# Reshaping a minibinder against dUTPase

The target is deoxyuridine 5'-triphosphate nucleotidohydrolase (dUTPase).

Target sequence: MMHIKLLPLNQDIAARYSNHKTHYPGDCGLDLFCPETITIPARKTVDVALGIKIAAYRIRDAEDRKNDNLRNVGWILAPRSSISRTPLRVSNSIGIIDAAYRGEIRVALDNISEEPYTIQQGDRLVQVVSYDGEEITYEIVEQLDATERGERGFGSTGR

Starting minibinder: DRNSRYVPLAVMLDGKVMAYAEVEIGNPDYLPPGEVVFDPTIISFPGVTEDEARKVADRIKELLSKYADVSVSYRRDGDRWVFNVRGRKR

This is the structural model for those sequences.
Amino acid sequence: MMHIKLLPLNQDIAARYSNHKTHYPGDCGLDLFCPETITIPARKTVDVALGIKIAAYRIRDAEDRKNDNLRNVGWILAPRSSISRTPLRVSNSIGIIDAAYRGEIRVALDNISEEPYTIQQGDRLVQVVSYDGEEITYEIVEQLDATERGERGFGSTGR
Amino acid sequence: DRNSRYVPLAVMLDGKVMAYAEVEIGNPDYLPPGEVVFDPTIISFPGVTEDEARKVADRIKELLSKYADVSVSYRRDGDRWVFNVRGRKR
């Protein structure tokens, strides 16, 4: 099982994730919200900040949870199936997020159409996915574990 | 300092984020091994009341106490609150 610690960067985002429907048993994805309405011009790419930070942890069994024995792990930022109904595409197809990344979660979205496309606040275009398809749980937190990378946390490449 | 570590912090009361900061925790070369120091200034969002500011200060101390002995003072600055934080572990 993968456990997500989700740190919201402002009041509106915190409220949205607090009201978010909890995952169902067997779900391997956590939907992420677009925090604001953004128009992506025809044939352009826009880097969209999601207003959250995430740390992911592997939990092997109930004993690990009881002992707070959490292993920080990497995770996948993937498109939701709903994106196929839009002219938007995730520029790098999927994002592989290093365990120690503590930057704001961002997604680059291509508009492959000849018309502008507007993402509405609250749209869910991307999700967190575990490597192994195991169930995902999450909690809203006030802090993430210290790292040496800080907000520049994508390795040397800025991913 | 290359020895710095960073803690993202979103201080919440009743599910509402009152302040956000990235806290730099230093272990500079002039301190003995194992000692850390941090002294961030954290600024609240607008509209925080004095009672809420007191609770935010208490929460900051609680959240950062796993790293060091922490003291927090605060003052009003316009429509915001400024929290001066000091932590040091020996």

Every structure here is a computer prediction, and every effect on binding is a judgment of the modelled interface rather than a measurement.

## The binder's first strand and the loop that follows

Round 1 makes four mutations in the binder: Arg2Pro, Arg5Ser, Pro8Asn and Val11Pro. The modelled interaction gets stronger, and this variant becomes the current lead.

Pro8, in the first strand, rested against target Lys53, Arg102 and Leu144. Asn8 keeps the backbone hydrogen bond with Leu144 and the packing on Lys53, to which it now also hydrogen-bonds. Ser5 only grazes target Ala146, Thr147 and Glu148, where Arg5 packed. Position 2 has no lasting contact, and position 11 still just brushes target Glu142. Elsewhere, binder Val7 and Leu9 settle against target Gln143, and binder Tyr6 reaches the target's tail. Asn8 is a plausible contributor, since its amide suits a lysine partner, but the four mutations cannot be separated.

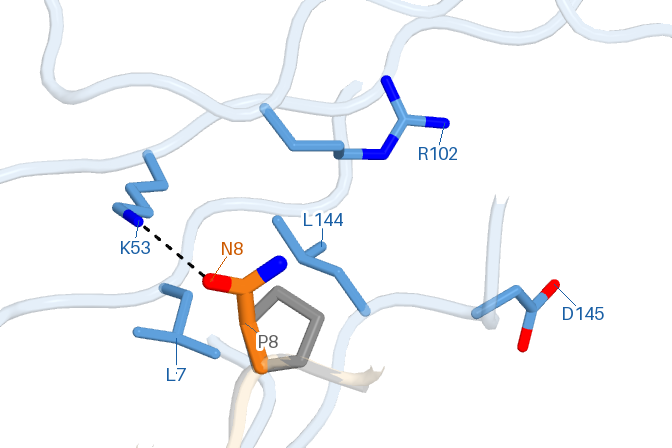
Pro8Asn near target Lys53, Arg102 and Leu144, with the old side chain in gray, the new one in orange and target residues in blue. Each close-up shows one of several predicted models, with close polar atoms joined by dashes; the description keeps to bonds found in a majority of the models.

Round 2 combines Asn8Asp with Phe45Ala. Predicted binding is much weaker, and the lead stands. No reliable bound arrangement emerges, so only the old contacts offer clues. Aspartate might seem a natural partner for target Lys53, but a charged group is costlier to shield from water than the amide of Asn8. Phe45, a loop residue that only skimmed target Leu9, loses its ring. Either change could be responsible.

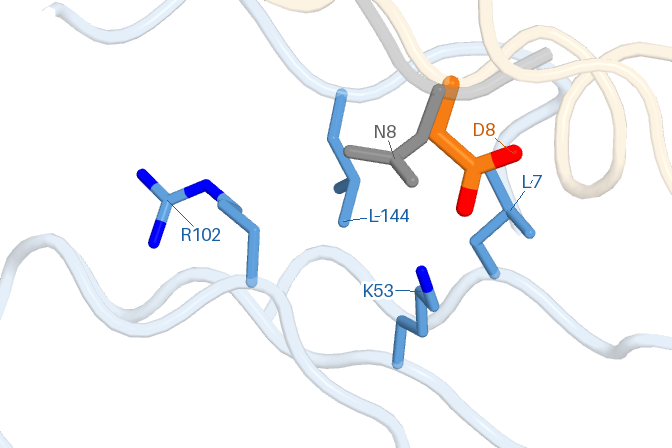
Asn8Asp beside target Leu7, Lys53, Arg102 and Leu144.

Round 3 introduces Val17Pro and Ile43Gln. The calculation favors the pair, and both are carried forward. Val17, in a binder loop, packed against target Asn10 and Gln11 and made a backbone hydrogen bond to Gln11. Pro17 preserves all of this and also reaches target Ala14. Its ring may hold the loop in a shape that fits the start of this target helix. Position 43, in the third strand, has no steady contact before or after, though an indirect contribution remains possible.

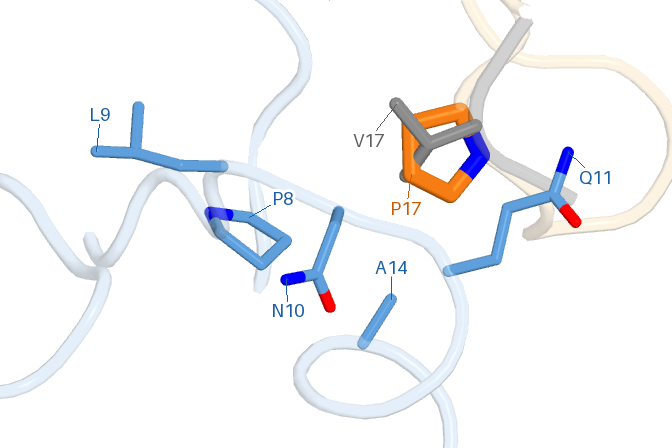
Val17Pro with target Asn10, Gln11 and Ala14.

## The binder's helix and N-terminus

Round 4 tests Leu64Lys alone. It is heavily disfavored by the calculation and is not kept. Leu64 lies in the binder's helix and has no steady contact with the target, yet the variant cannot be docked with confidence. One explanation is that leucine helps pack the helix against the rest of the binder, a job that a charged lysine does poorly.

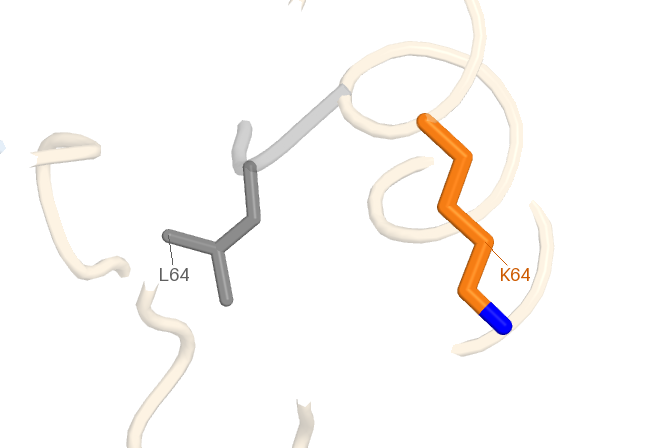
Leu64Lys, with no target residue near enough to be drawn.

In round 5, Asp1Glu leaves predicted binding essentially unchanged, so the lead retains Asp1. The aspartate only brushed target Arg149, and the longer glutamate finds no lasting partner. A charge on a chain end probably adds little when its contact is so slight.

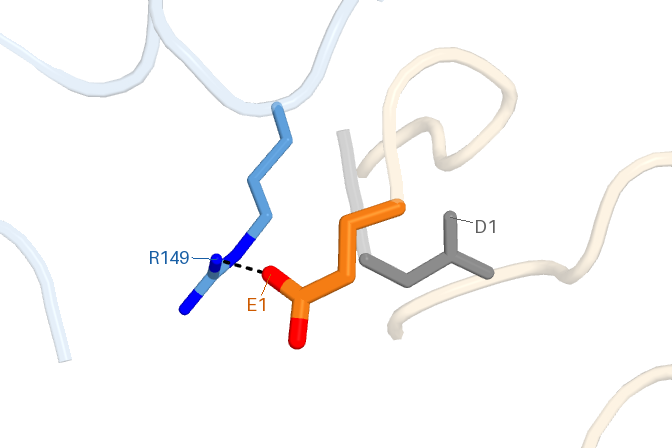
Asp1Glu and target Arg149.

## The loops facing the target's N-terminal segment

Round 6 makes the single mutation Tyr20Asn. Predicted binding is stronger, and the variant takes over as the current lead. Tyr20 lay against target Leu7 and Leu9 and hydrogen-bonded to target Lys53. Asn20 still packs on Leu9 and now hydrogen-bonds to its backbone. The contacts with Leu7 and Lys53 go, as does a salt bridge between binder Glu22 and Lys53. A short amide bonded to the relatively fixed main chain may locate this loop better than a bulky ring bonded to a flexible lysine.

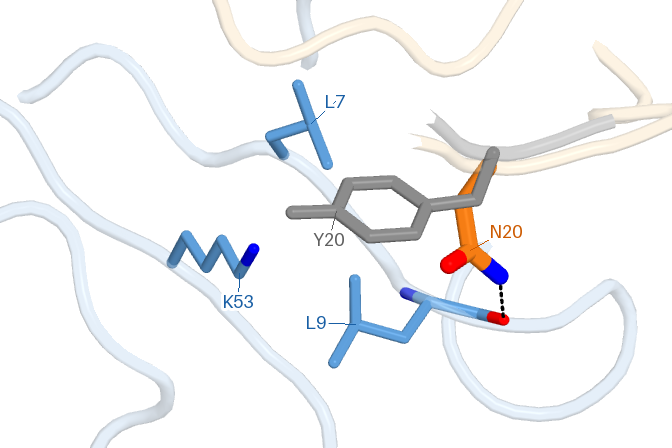
Tyr20Asn among target Leu7, Leu9 and Lys53.

Round 7 pairs Ala10Arg with Pro17Trp. The modelled interaction gets far weaker, and neither mutation is retained. The complex is too uncertain to read new contacts from. Binder Ala10 packed on target Leu7 while pairing its backbone with target Glu142, a close approach that may leave no room for arginine. Tryptophan likewise puts a large side chain where compact Pro17 met target Gln11 and Ala14. Crowding at either site could explain the loss.

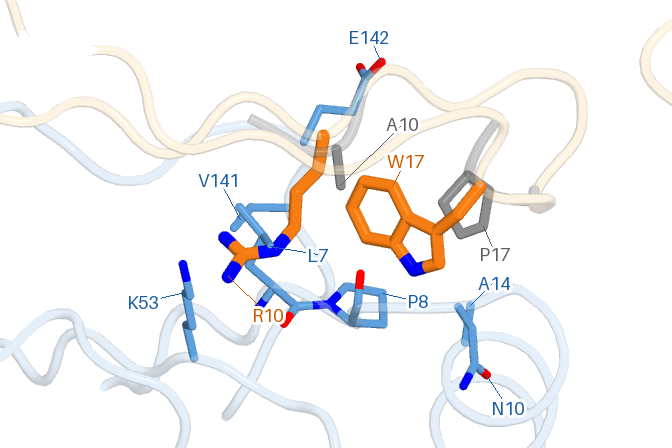
Pro17Trp and Ala10Arg with target Leu7, Asn10, Ala14 and Glu142.

Round 8 brings Asn20Pro and Phe45Lys. The calculation strongly disfavors them, and the lead is unchanged. No dependable binding mode is found. Proline cannot donate a hydrogen bond as Asn20 can to the backbone of target Leu9, and it restricts the loop's shape. Phe45, which in the current lead packs on target Asn10 and Gln11, trades a flat ring for a flexible, charged chain. The share of each is unknown.

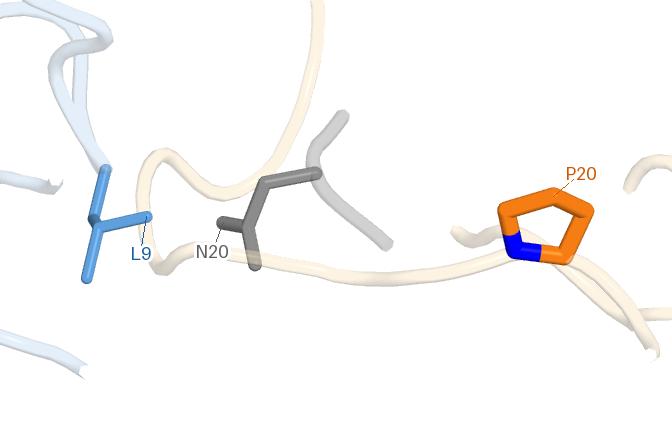
Asn20Pro next to target Leu9.

## Along the target's C-terminal strand

Round 9 applies Val7Thr, Met12Arg, Pro17Ser and Leu63Asn. Predicted binding falls sharply, and the set is discarded. With no trustworthy model of this complex, the lead shows what is at stake. Binder Val7 packs on target Gln143, and Leu63, from the helix, on Glu142 and Gln143. Binder Met12 lies against target Pro8, Ile140 and Glu142, with a backbone hydrogen bond to Glu142. All four mutations replace nonpolar side chains with polar or charged ones, which probably erodes packing in several places.

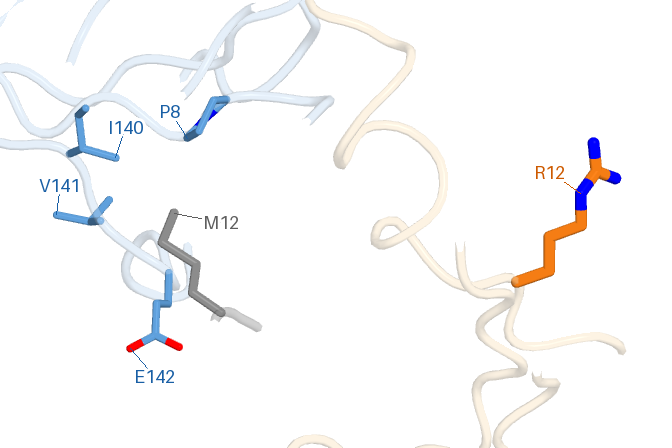
Met12Arg with target Pro8, Ile140, Val141 and Glu142.

Round 10 tries Ser4Arg, Tyr6Gly, Leu9Val and Lys66Phe. The modelled interaction becomes much weaker, so the lead stays. Arg4 gains a backbone hydrogen bond to target Thr147, where Ser4 only skimmed Arg149, but the binder shifts on the target. Binder Val9 merely grazes target Gln143, on which Leu9 packed, and binder Leu63 loses its packing there too. Gly6 only brushes target Ala146, much as Tyr6 did in the lead, while Phe66 loses the faint contacts of Lys66. Looser packing around Gln143, perhaps with a floppier strand from the glycine, may outweigh the new bond.

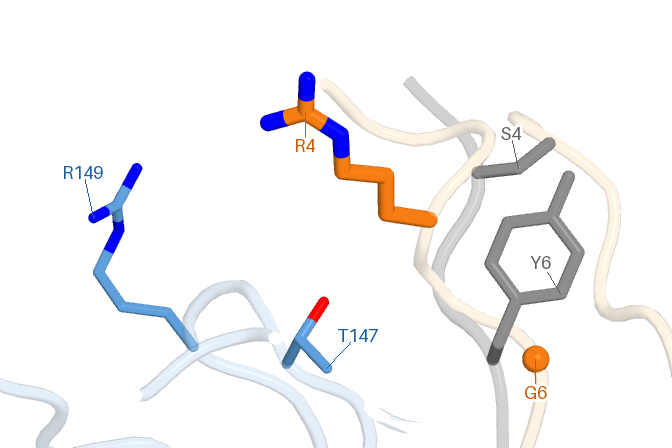
Tyr6Gly and Ser4Arg near target Thr147 and Arg149.

## The patch around target Leu9, Asn10 and Gln11

Round 11 changes only Phe45, to give Phe45Asp. Predicted binding is weaker, and the lead keeps its phenylalanine. The ring packed against target Asn10 and Gln11, whereas aspartate makes no steady contact. A new hydrogen bond from binder Tyr67 to the backbone of target Ala146 does not make up the difference. Even polar target residues offer surface for a ring to cover, and its loss may also have contributed in rounds 2 and 8.

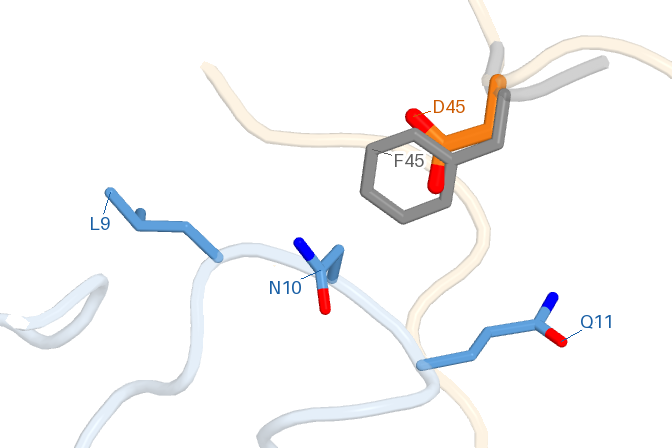
Phe45Asp beside target Leu9, Asn10 and Gln11.

Round 12 combines Asn20Tyr with Leu63Phe. The variant is disfavored by a wide margin and is set aside. Tyr20 recovers its packing on target Leu7 and its hydrogen bond to Lys53, but gives up the bond to the backbone of target Leu9, reversing round 6. Phe63 packs on target Glu142 and Gln143 as leucine did. The larger ring may add to the loss, although its contacts do not show how.

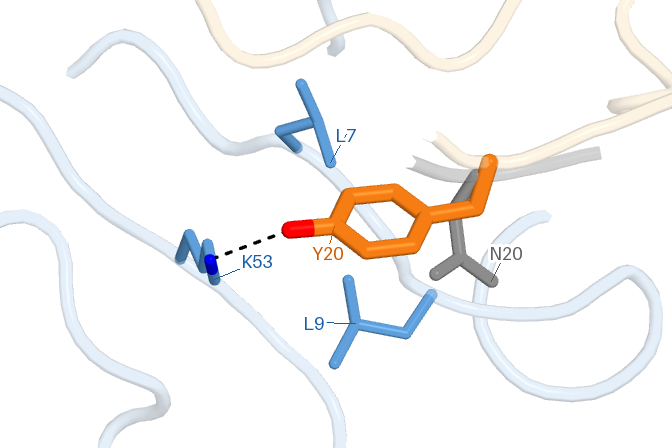
Asn20Tyr with target Leu7, Leu9 and Lys53.

## The backbone pairing with target Glu142 and Leu144

Round 13 introduces Ser5His, Leu9Phe, Ala10Phe and Glu22Ala. Predicted binding is far weaker, and none is adopted. The binder's placement becomes uncertain. Ser5 and Glu22 were only marginally in touch with the target, so suspicion falls more on the adjacent phenylalanines. They replace binder Leu9, against target Gln143, and Ala10, against target Leu7, and their bulk could prevent the backbone pairing with target Glu142.

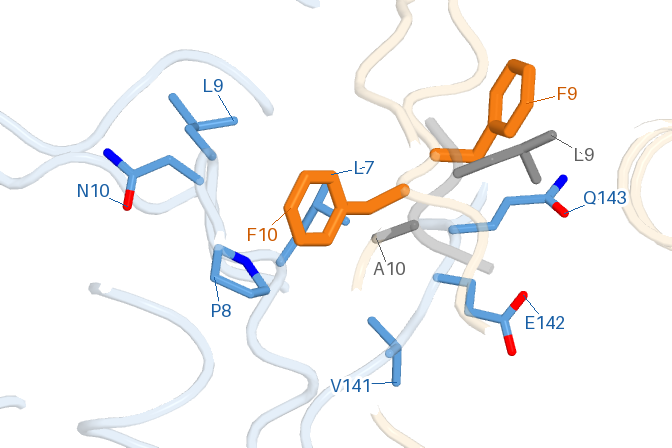
Ala10Phe and Leu9Phe near target Leu7, Glu142 and Gln143.

Round 14 makes Asn8Phe, Lys16Glu, Arg59Lys and Lys66Glu. The modelled interaction weakens greatly, leaving the lead in place. Phe8 keeps the backbone bond with target Leu144 and packs on Lys53, Arg102 and Leu144, but loses the hydrogen bond to Lys53. Lys59 preserves the salt bridge that Arg59 made from the helix to target Glu142. Glu16 packs on target Gln11, which Lys16 only skimmed, and Glu66 just brushes target Gln143. The lost hydrogen bond may matter, as may the charge reversals near an acidic stretch of the target, but the contacts do not account for so large a drop.

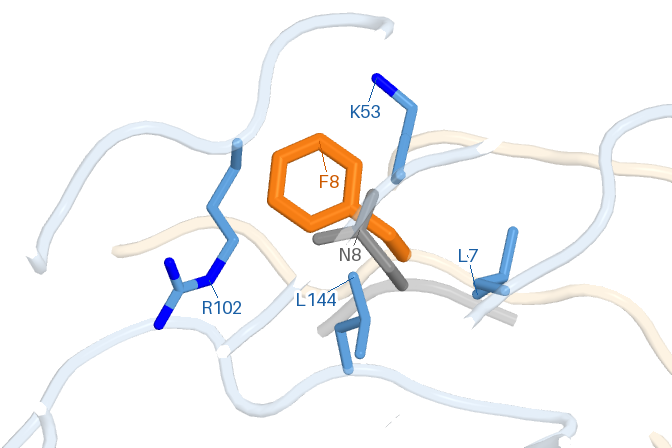
Asn8Phe against target Leu7, Lys53, Arg102 and Leu144.

Round 15 tests Val7Ile, Asn8Val, Leu9Glu and Arg59Met. The calculation goes heavily against this set, which is dropped. No convincing complex forms in the model. Isoleucine is a modest enlargement of Val7, but Val8 has no polar side chain for target Lys53, and Met59 cannot form a salt bridge with target Glu142. Glu9 puts a charge where binder Leu9 packed on target Gln143. Several of these losses may add up.

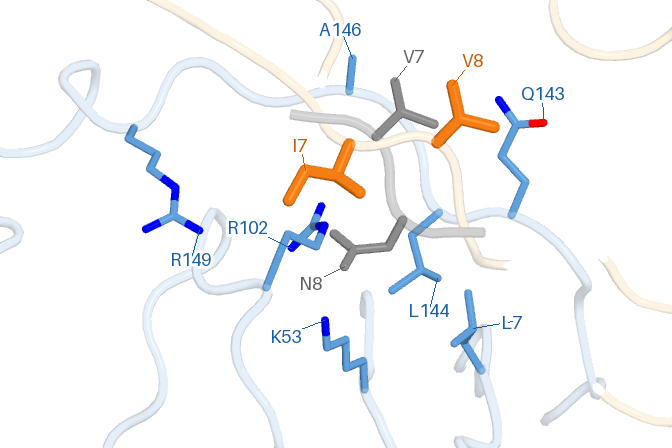
Asn8Val and Val7Ile with target Lys53, Arg102, Gln143 and Leu144.

## What this target asks of a binder

The best design overall is the lead from round 6, carrying Arg2Pro, Arg5Ser, Pro8Asn, Val11Pro, Val17Pro, Tyr20Asn and Ile43Gln. Its interface is confidently modelled, and its predicted binding is much stronger than that of the starting design.

Final minibinder: DPNSSYVNLAPMLDGKPMANAEVEIGNPDYLPPGEVVFDPTIQSFPGVTEDEARKVADRIKELLSKYADVSVSYRRDGDRWVFNVRGRKR

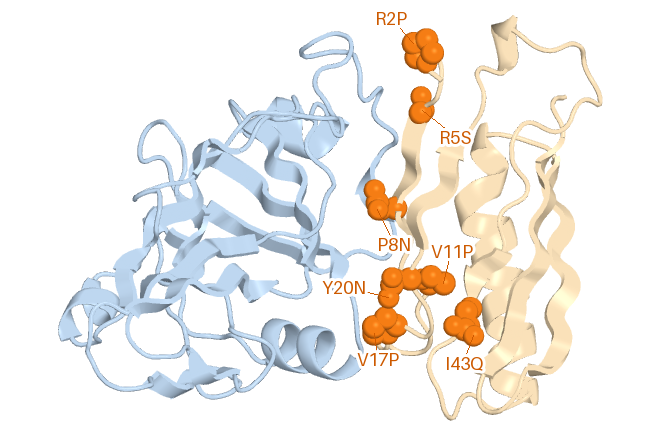
The final complex, with the target in pale blue, the binder in pale orange and side chains that differ from the start as orange spheres.

The predictions favor a binder that pairs its backbone with target Glu142 and Leu144, through a small Ala10 and an Asn8 that also hydrogen-bonds to target Lys53. Nonpolar side chains surround this pairing: binder Val7, Leu9 and Leu63 on target Gln143, and Met12 on target Pro8 and Ile140. Binder Arg59 supplies a positive charge for target Glu142. These preferences rest on the modelled contacts and on mutations made in groups.

At the target's N-terminal segment, the predictions favor a compact Pro17 against Gln11 and Ala14, the short amide of Asn20 at the backbone of target Leu9, and the ring of Phe45 over Asn10 and Gln11. Single mutations support the last two.

The calculations argue against aspartate at binder position 45, tyrosine at 20 and lysine at 64, even though Leu64 makes no steady target contact. Less directly, they discourage bulk at positions 10 and 17, polar replacements for the nonpolar packing residues, and giving up the fit around target Gln143 for extra contacts at the interface's edge.